# Nanobody design against a DRBM domain-containing protein from Agaricomycetes

Target sequence: MANEGTVLLNNWLQARNRVTSLSWEESTTGPRHSPQWTSVCKIDGQDYGRGTGAQKHLARDIAAKAALERLIQESE

Starting nanobody (VHH), numbered sequentially along the chain: QVQLQESGGGLVQAGGSLRLSCAASGTSGRVIFMGWYRQAPGKERELVAGIIGRTTIFYADSVKGRFTISRDNAKNTVYLQMNSLKPEDTAVYYCAVMQLSGRRGLELYQYWGQGTQVTVSS

Computed backbone of the complex, before any changes:
């Protein structure tokens, strides 16, 4: 059940014809053999959510959950 | 703490209808998803229909026009009306609730019902 935040975000955006507003900015820190990923979820180029994790998809999922919460709060 | 009680499955002939219900208890402040997944034998679980936030409704392409999701907020219950059922709709249907909680409301917790069998015969 990983990636449910990303799935929900995509569906929310798709319902509004806004999937193309989504982009990502990613980076790593820490040792090369055990990096910490940071993903920033951007909507229309603005930071909407941030997440960190041992794998990129985990960082993205956290960022997507945060972005979705903010989008829901702004529009609903 | 969140508990989901599903009902409404069963055996029905193709073209028939069923209505699934899922009553949720123990939810805390920030439910962001209520909906239904299904899993047919030998296949992965797939999202069927859901309510995201307060007003956003999603349907899988395979069920659009045939299935309708609704919610009764007073009963904390989500419903799936399934019309024009086809044998390919045969699956175990799972209610799912996802809520944000924890520090700053950023932890997503997922809760699943036990599943209800829907069998559509030709």
């Amino acid at each position: 059940m990983a990636n449910e935040g990303t799935v929900l975000l995509n569906n929310w955006l798709q319902a509004r014809n806004r999937v193309t507003s989504l982009s990502w900015e990613e980076s790593t820190t820490g040792p090369r053999h055990s990096p910490q990923w940071t993903s920033v979820c951007k909507i229309d180029g603005q930071d909407y959510g941030r997440g960190t994790g041992a794998q990129k998809h985990l960082a993205r999922d956290i960022a997507a959950k945060a972005a979705l919460e903010r989008l829901i709060q702004e529009s609903e | 703490q969140v508990q989901l009680q599903e009902s409404g499955g069963g055996l029905v002939q193709a073209g028939g209808s069923l209505r699934l219900s899922c009553a949720a208890s123990g939810t805390s402040g920030r439910v962001i998803f209520m909906g239904w997944y299904r899993q047919a034998p030998g296949k992965e679980r797939e999202l069927v229909a859901g309510i995201i936030g307060r007003t956003t409704i999603f349907y899988a392409d395979s069920v659009k026009g045939r299935f309708t999701i609704s919610r009764d907020n007073a009963k904390n219950t989500v419903y799936l009306q399934m019309n024009s059922l086809k044998p390919e709709d045969t699956a175990v249907y799972y209610c799912a609730v996802m809520q944000l909680s924890g520090r700053r409301g950023l932890e997503l917790y997922q809760y699943w019902g036990q599943g209800t069998q829907v069998t559509v015969s030709s």

All structures and effects described here come from comparing computer predictions of the interface, not from measurement.

## CDR2 and the target's Trp12

The first variant carried Thr56Trp in CDR2, where the threonine lay against the target's Trp12 and hydrogen-bonded to its Arg16. The edit was predicted to weaken binding, and the parent sequence was kept. No reliable binding arrangement emerged. An indole may be too bulky here, and it lacks the hydroxyl with which threonine can accept a hydrogen bond.

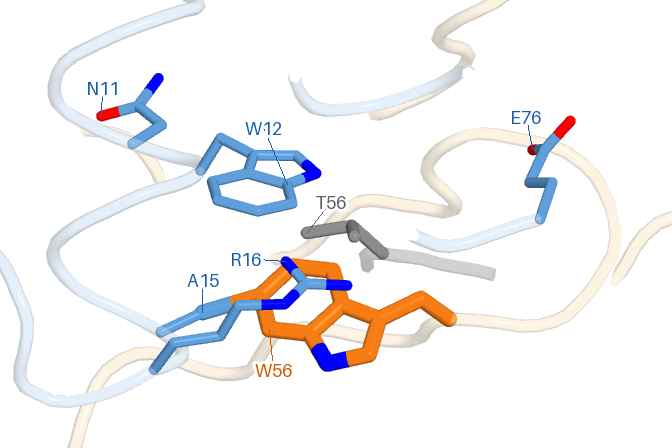
Thr56Trp near the target's Trp12 and Arg16, with the old side chain in gray, the new one in orange and target residues in blue. In every panel, a dashed line is a polar contact in that particular model; the text goes by what most predictions agree on, which may be fewer bonds.

Ile52Pro replaced a CDR2 side chain that touched the target's Leu8, Asn11, Trp12 and Leu68. This variant scored below the parent sequence and was dropped. It could not be placed on the target with confidence, plausibly because proline both covers less of this largely hydrophobic patch and constrains the backbone.

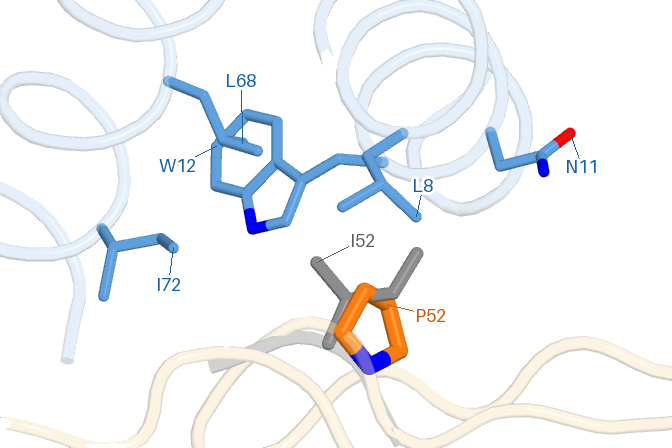
Ile52Pro laid onto the parent sequence's pose, with the target's Leu8, Asn11, Trp12, Leu68 and Ile72.

## The acidic surface: Glu4, Glu76 and Glu69

In CDR3, Gln110Asn shortened a residue that only grazed the target's Met1 and Glu4. Computed binding went up, and the variant became the parent sequence. Asn110 formed a hydrogen bond to Glu4, suggesting that the shorter side chain put its amide in a better position to meet the carboxylate.

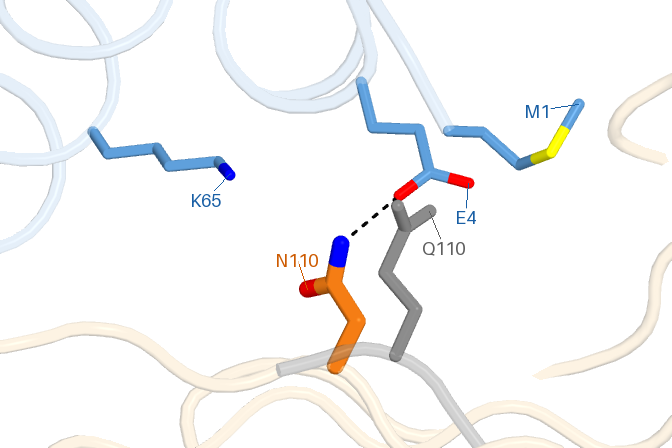
Gln110Asn with the target's Met1, Glu4 and Lys65.

Thr55Asp introduced a negative charge in CDR2, where the threonine had marginal contact with the target's Arg16 and Glu76. The edit was predicted to be roughly neutral and was not kept. Asp55 sat near the like charge of Glu76, while the binder's Arg30 gained a salt bridge to that glutamate. The two effects may have offset each other.

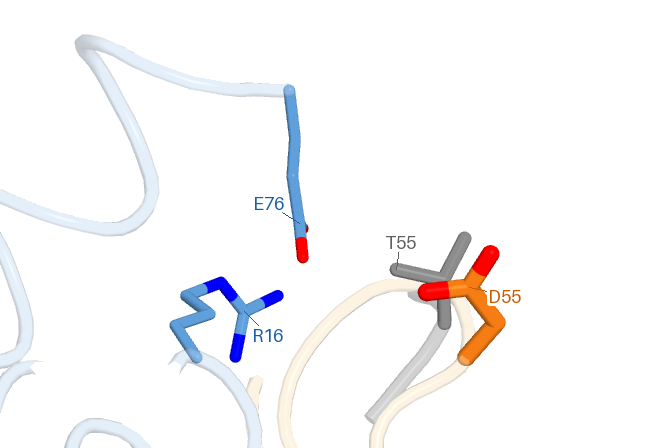
Thr55Asp with the target's Arg16 and Glu76.

Next came Leu100His, at a CDR3 leucine resting against the target's Glu69. It was predicted to strengthen binding greatly and was carried forward. His100 kept the contact and added a hydrogen bond to Glu69. Other binder residues also gained contacts: Ile32 with the target's Leu68, Met98 with Lys65 and Leu108 with Glu69. Giving the carboxylate a polar partner in place of a hydrocarbon probably helped the surrounding loops settle against this helix.

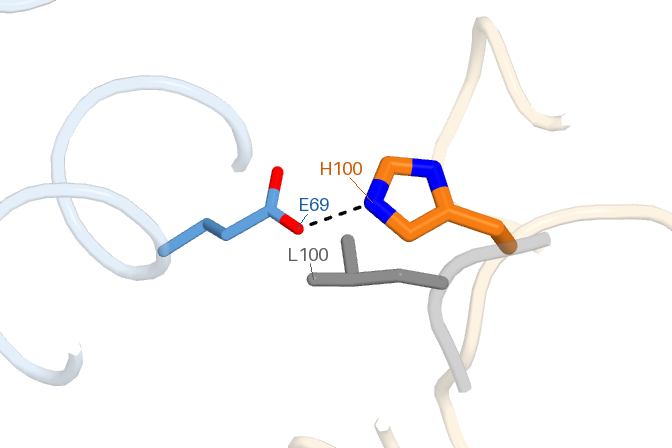
Leu100His with the target's Glu69.

Ile32Leu moved the branch point of a CDR1 side chain lying across the target's Leu68, Glu69 and Ile72. Computed binding went down, so the isoleucine stayed. Leu32 reached the same target residues, although the binder's Asn110 lost its contact with Glu4. The local contacts offer no clear explanation, but isoleucine's shape may seat the binder better.

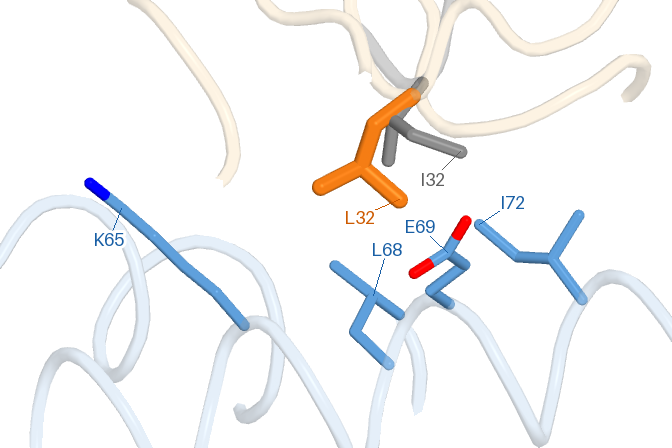
Ile32Leu with the target's Lys65, Leu68, Glu69 and Ile72.

Asn110His changed the CDR3 asparagine, which by then lay against the target's Glu4 without its earlier hydrogen bond. The variant scored about level with the parent sequence, which was retained. His110 likewise touched Glu4 with no hydrogen bond, so the ring appeared to add little in this setting.

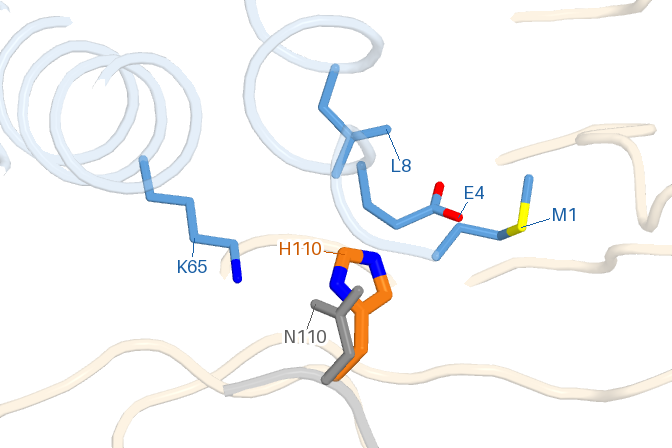
Asn110His with the target's Met1, Glu4, Leu8 and Lys65.

His100Met exchanged the histidine that touched and hydrogen-bonded to the target's Glu69 for a flexible, nonpolar side chain. The edit was predicted to destabilize the complex and was discarded. Met100 still touched Glu69, but the hydrogen bond was gone. The binder's Arg30 gained a salt bridge to Glu69, while its Leu108 lost contact with that residue and its Asn110 with Glu4. Since histidine outscored both leucine and methionine, hydrogen bonding was the likely advantage at this position.

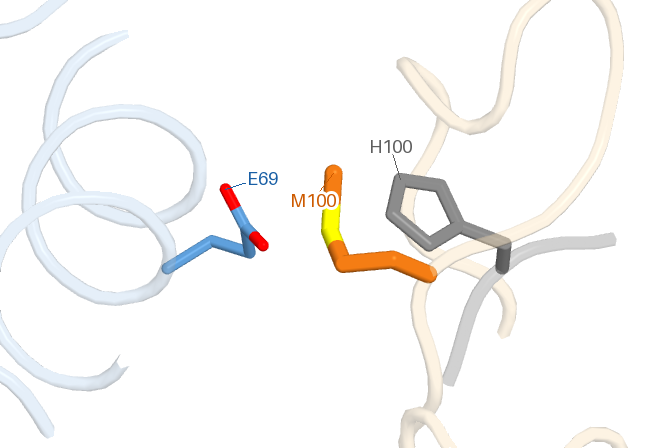
His100Met with the target's Glu69.

## Leu8 and the neighboring helical face

Phe33Leu put a smaller, aliphatic residue where a CDR1 ring met the target's Leu8. This was predicted to be beneficial, and the variant became the parent sequence. Leu33 preserved the Leu8 contact. Elsewhere, the binder's Tyr37 gained contact with the target's Met1, Phe58 with Val7 and Met98 with Glu4, although Asn110 slipped from Glu4 again. Removing bulk may have let the binder fit more closely along the target's first helix.

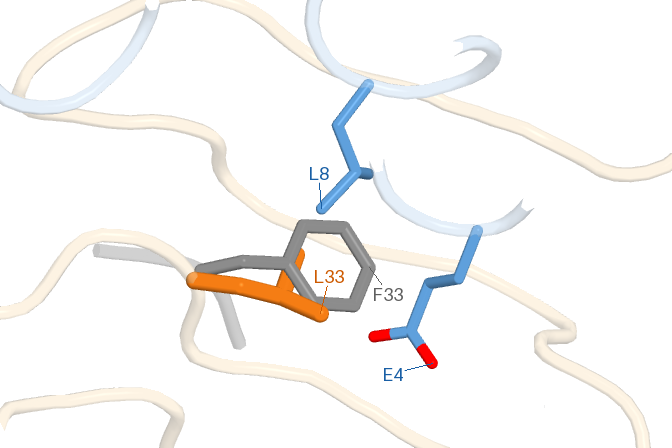
Phe33Leu with the target's Glu4 and Leu8.

Gly53Phe added an aromatic ring to a CDR2 position that had only brushed the target's Ile72 and Glu76. Computed binding fell sharply, and the glycine was kept. The prediction gave no trustworthy arrangement of the complex. The site may lack room for a side chain, or the loop may depend on glycine's backbone freedom.

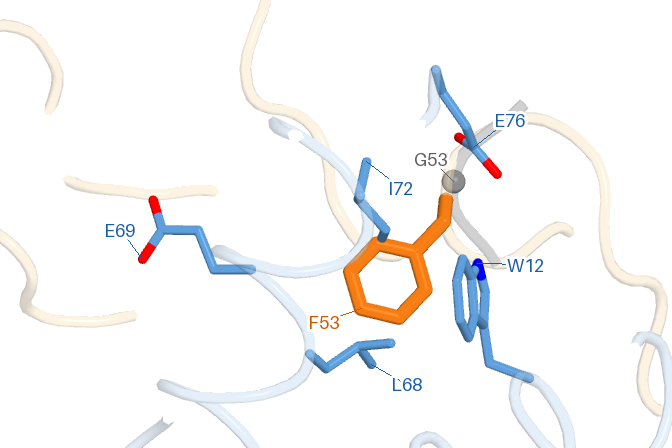
Gly53Phe laid onto the parent sequence's pose, with the target's Trp12, Leu68, Glu69, Ile72 and Glu76.

Ile52Pro was then tried in the updated parent sequence, where the isoleucine contacted the target's Leu8, Trp12 and Leu68. It was predicted to be strongly deleterious and was dropped. Once again the binder's placement was uncertain. Seeing this in two backgrounds suggested that the isoleucine's hydrophobic contacts, an unconstrained backbone or both were important to the interface.

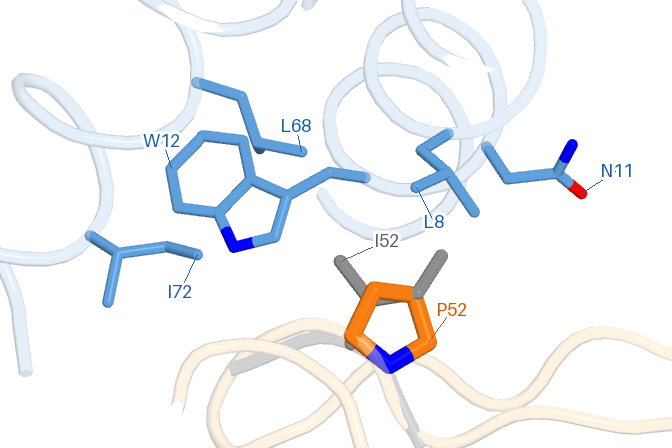
Ile52Pro laid onto the updated parent sequence's pose, with the target's Leu8, Asn11, Trp12, Leu68 and Ile72.

Gly53Ser offered a small, polar side chain in place of the glycine skirting the target's Ile72 and Glu76. The variant scored far below the parent sequence and was set aside. It too lacked a dependable binding geometry. With serine and phenylalanine faring alike, large size alone could not be the cause. More likely, the position was too tight even for serine, or needed a conformation that favors glycine.

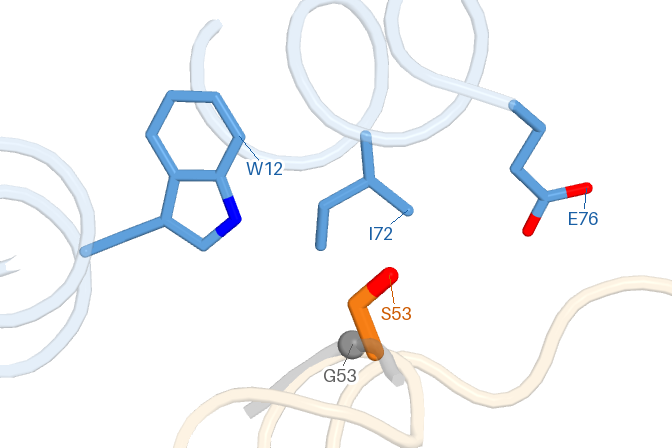
Gly53Ser with the target's Trp12, Ile72 and Glu76.

## The target's termini and the flanks of CDR2

Asn110His was revisited with Leu33 in place and the asparagine only lightly touching the target's Glu4. This time it was predicted to stabilize the complex, and it was carried forward. His110 hydrogen-bonded to Glu4 and lay against the target's Met1, while the binder's Met98 lost contact with Glu4 and Leu8. The earlier, neutral test differed only in having Phe33, so a shift in fit caused by Phe33Leu probably allowed the histidine to make these interactions.

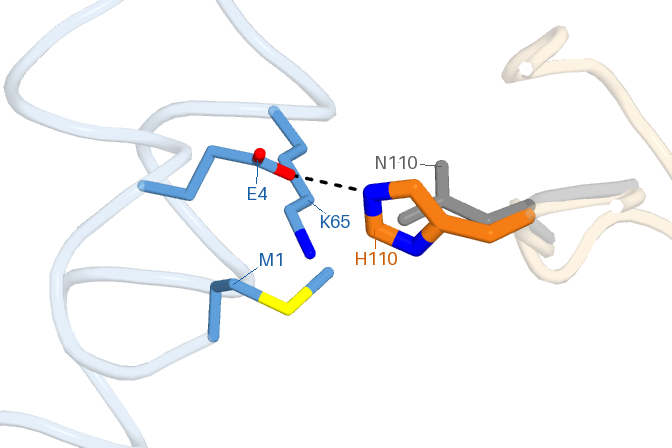
Asn110His in the Leu33 background, with the target's Met1, Glu4 and Lys65.

Arg54Ser removed a long, positively charged CDR2 side chain from a residue that lay against the target's Glu76 and formed a backbone hydrogen bond with it. Computed binding hardly moved, and the arginine stayed. Ser54 preserved the backbone bond and added a further hydrogen bond to Glu76. That may have made up for the lost packing, and the positive charge appeared dispensable.

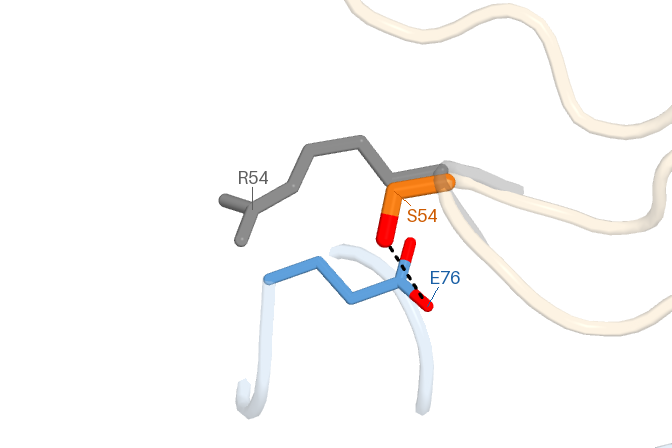
Arg54Ser with the target's Glu76.

Phe58Leu trimmed a CDR2 residue that covered the target's Val7 and Asn11. The predicted effect was about neutral, leaving the parent sequence unchanged. Leu58 kept the Asn11 contact but no longer reached Val7, and the binder's Met98 regained contact with the target's Leu8. Neither an aromatic ring nor the Val7 contact seemed essential.

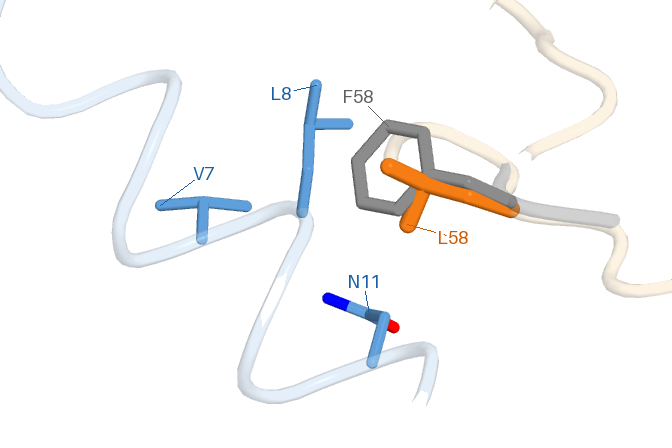
Phe58Leu with the target's Val7, Leu8 and Asn11.

Phe58Trp instead enlarged the ring that lay over the target's Val7 and Asn11. It was predicted to weaken binding substantially and was not adopted. Trp58 touched the same residues, so the contacts did not account for the drop. Given that leucine was tolerated, the indole may have exceeded the space available.

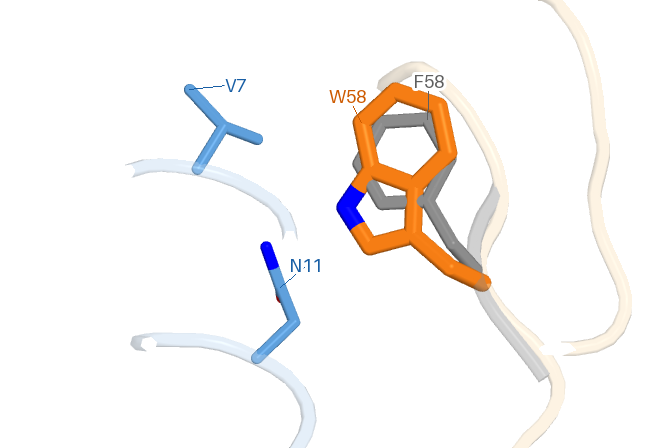
Phe58Trp with the target's Val7 and Asn11.

Thr55Val swapped a hydroxyl for a methyl group on the CDR2 residue just within reach of the target's Arg16 and Glu76. The variant scored about the same as the parent sequence, so the threonine remained. Val55 was equally peripheral. Together with the aspartate variant, this suggested that the position contributed little to the interface.

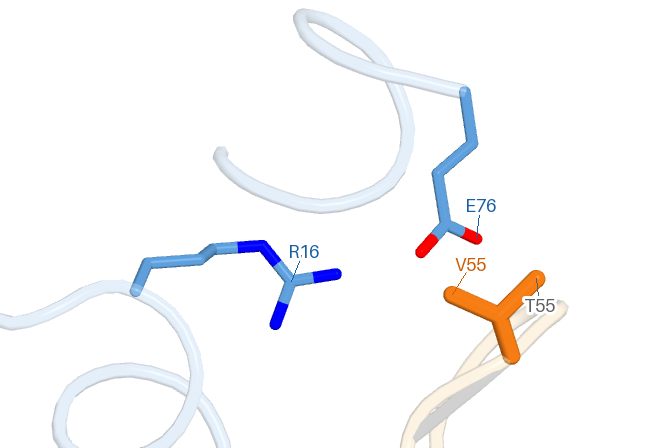
Thr55Val with the target's Arg16 and Glu76.

## The complex as a whole

The best design combined Phe33Leu, Leu100His and Gln110His, the last reached by way of asparagine. It scored far above the starting nanobody, and its interface was predicted with confidence.

Final sequence: QVQLQESGGGLVQAGGSLRLSCAASGTSGRVILMGWYRQAPGKERELVAGIIGRTTIFYADSVKGRFTISRDNAKNTVYLQMNSLKPEDTAVYYCAVMQHSGRRGLELYHYWGQGTQVTVSS

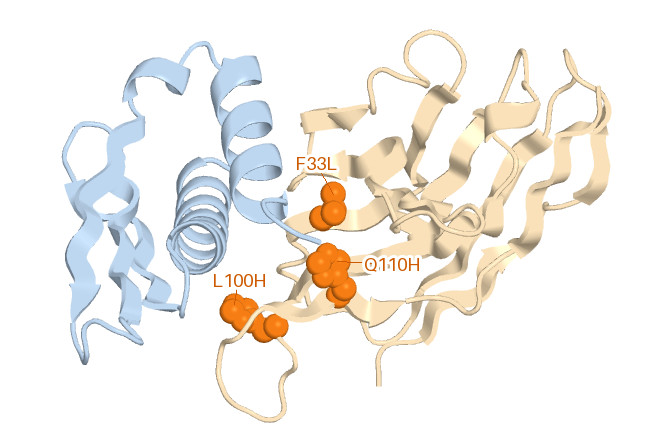
The whole final complex, with the target in pale blue, the binder in pale orange and the side chains that differ from the start as orange spheres.

## What this target favors in a binder

The predictions favored hydrogen-bonding partners for the target's helical glutamates. Histidine at binder position 100, facing Glu69, gave the largest gain and was preferred to nonpolar leucine or methionine. The target's Glu4 was met by the binder's framework Tyr37 and by His110, whose advantage over asparagine appeared only alongside Leu33. Both residues also touched the target's Met1, as did the binder's Trp112.

On the hydrophobic face, the predictions favored aliphatic side chains of a particular size and shape. The binder's Ile52 lay against the target's Leu8, Trp12 and Leu68, its Leu33 against Leu8, and its Ile32 against Leu68, Glu69 and Ile72. CDR2 did best with glycine at 53, threonine at 56 facing the target's Trp12 and Arg16, and phenylalanine or leucine at 58 beside the target's Asn11. Binder positions 54 and 55, near the target's Glu76, tolerated the edits tried but gained nothing from them.

The predictions argued against proline at binder position 52, a side chain at 53, tryptophan at 56 or 58, and even the conservative move to leucine at 32. They also suggested that a neutral edit can be worth retesting once another part of the interface has changed.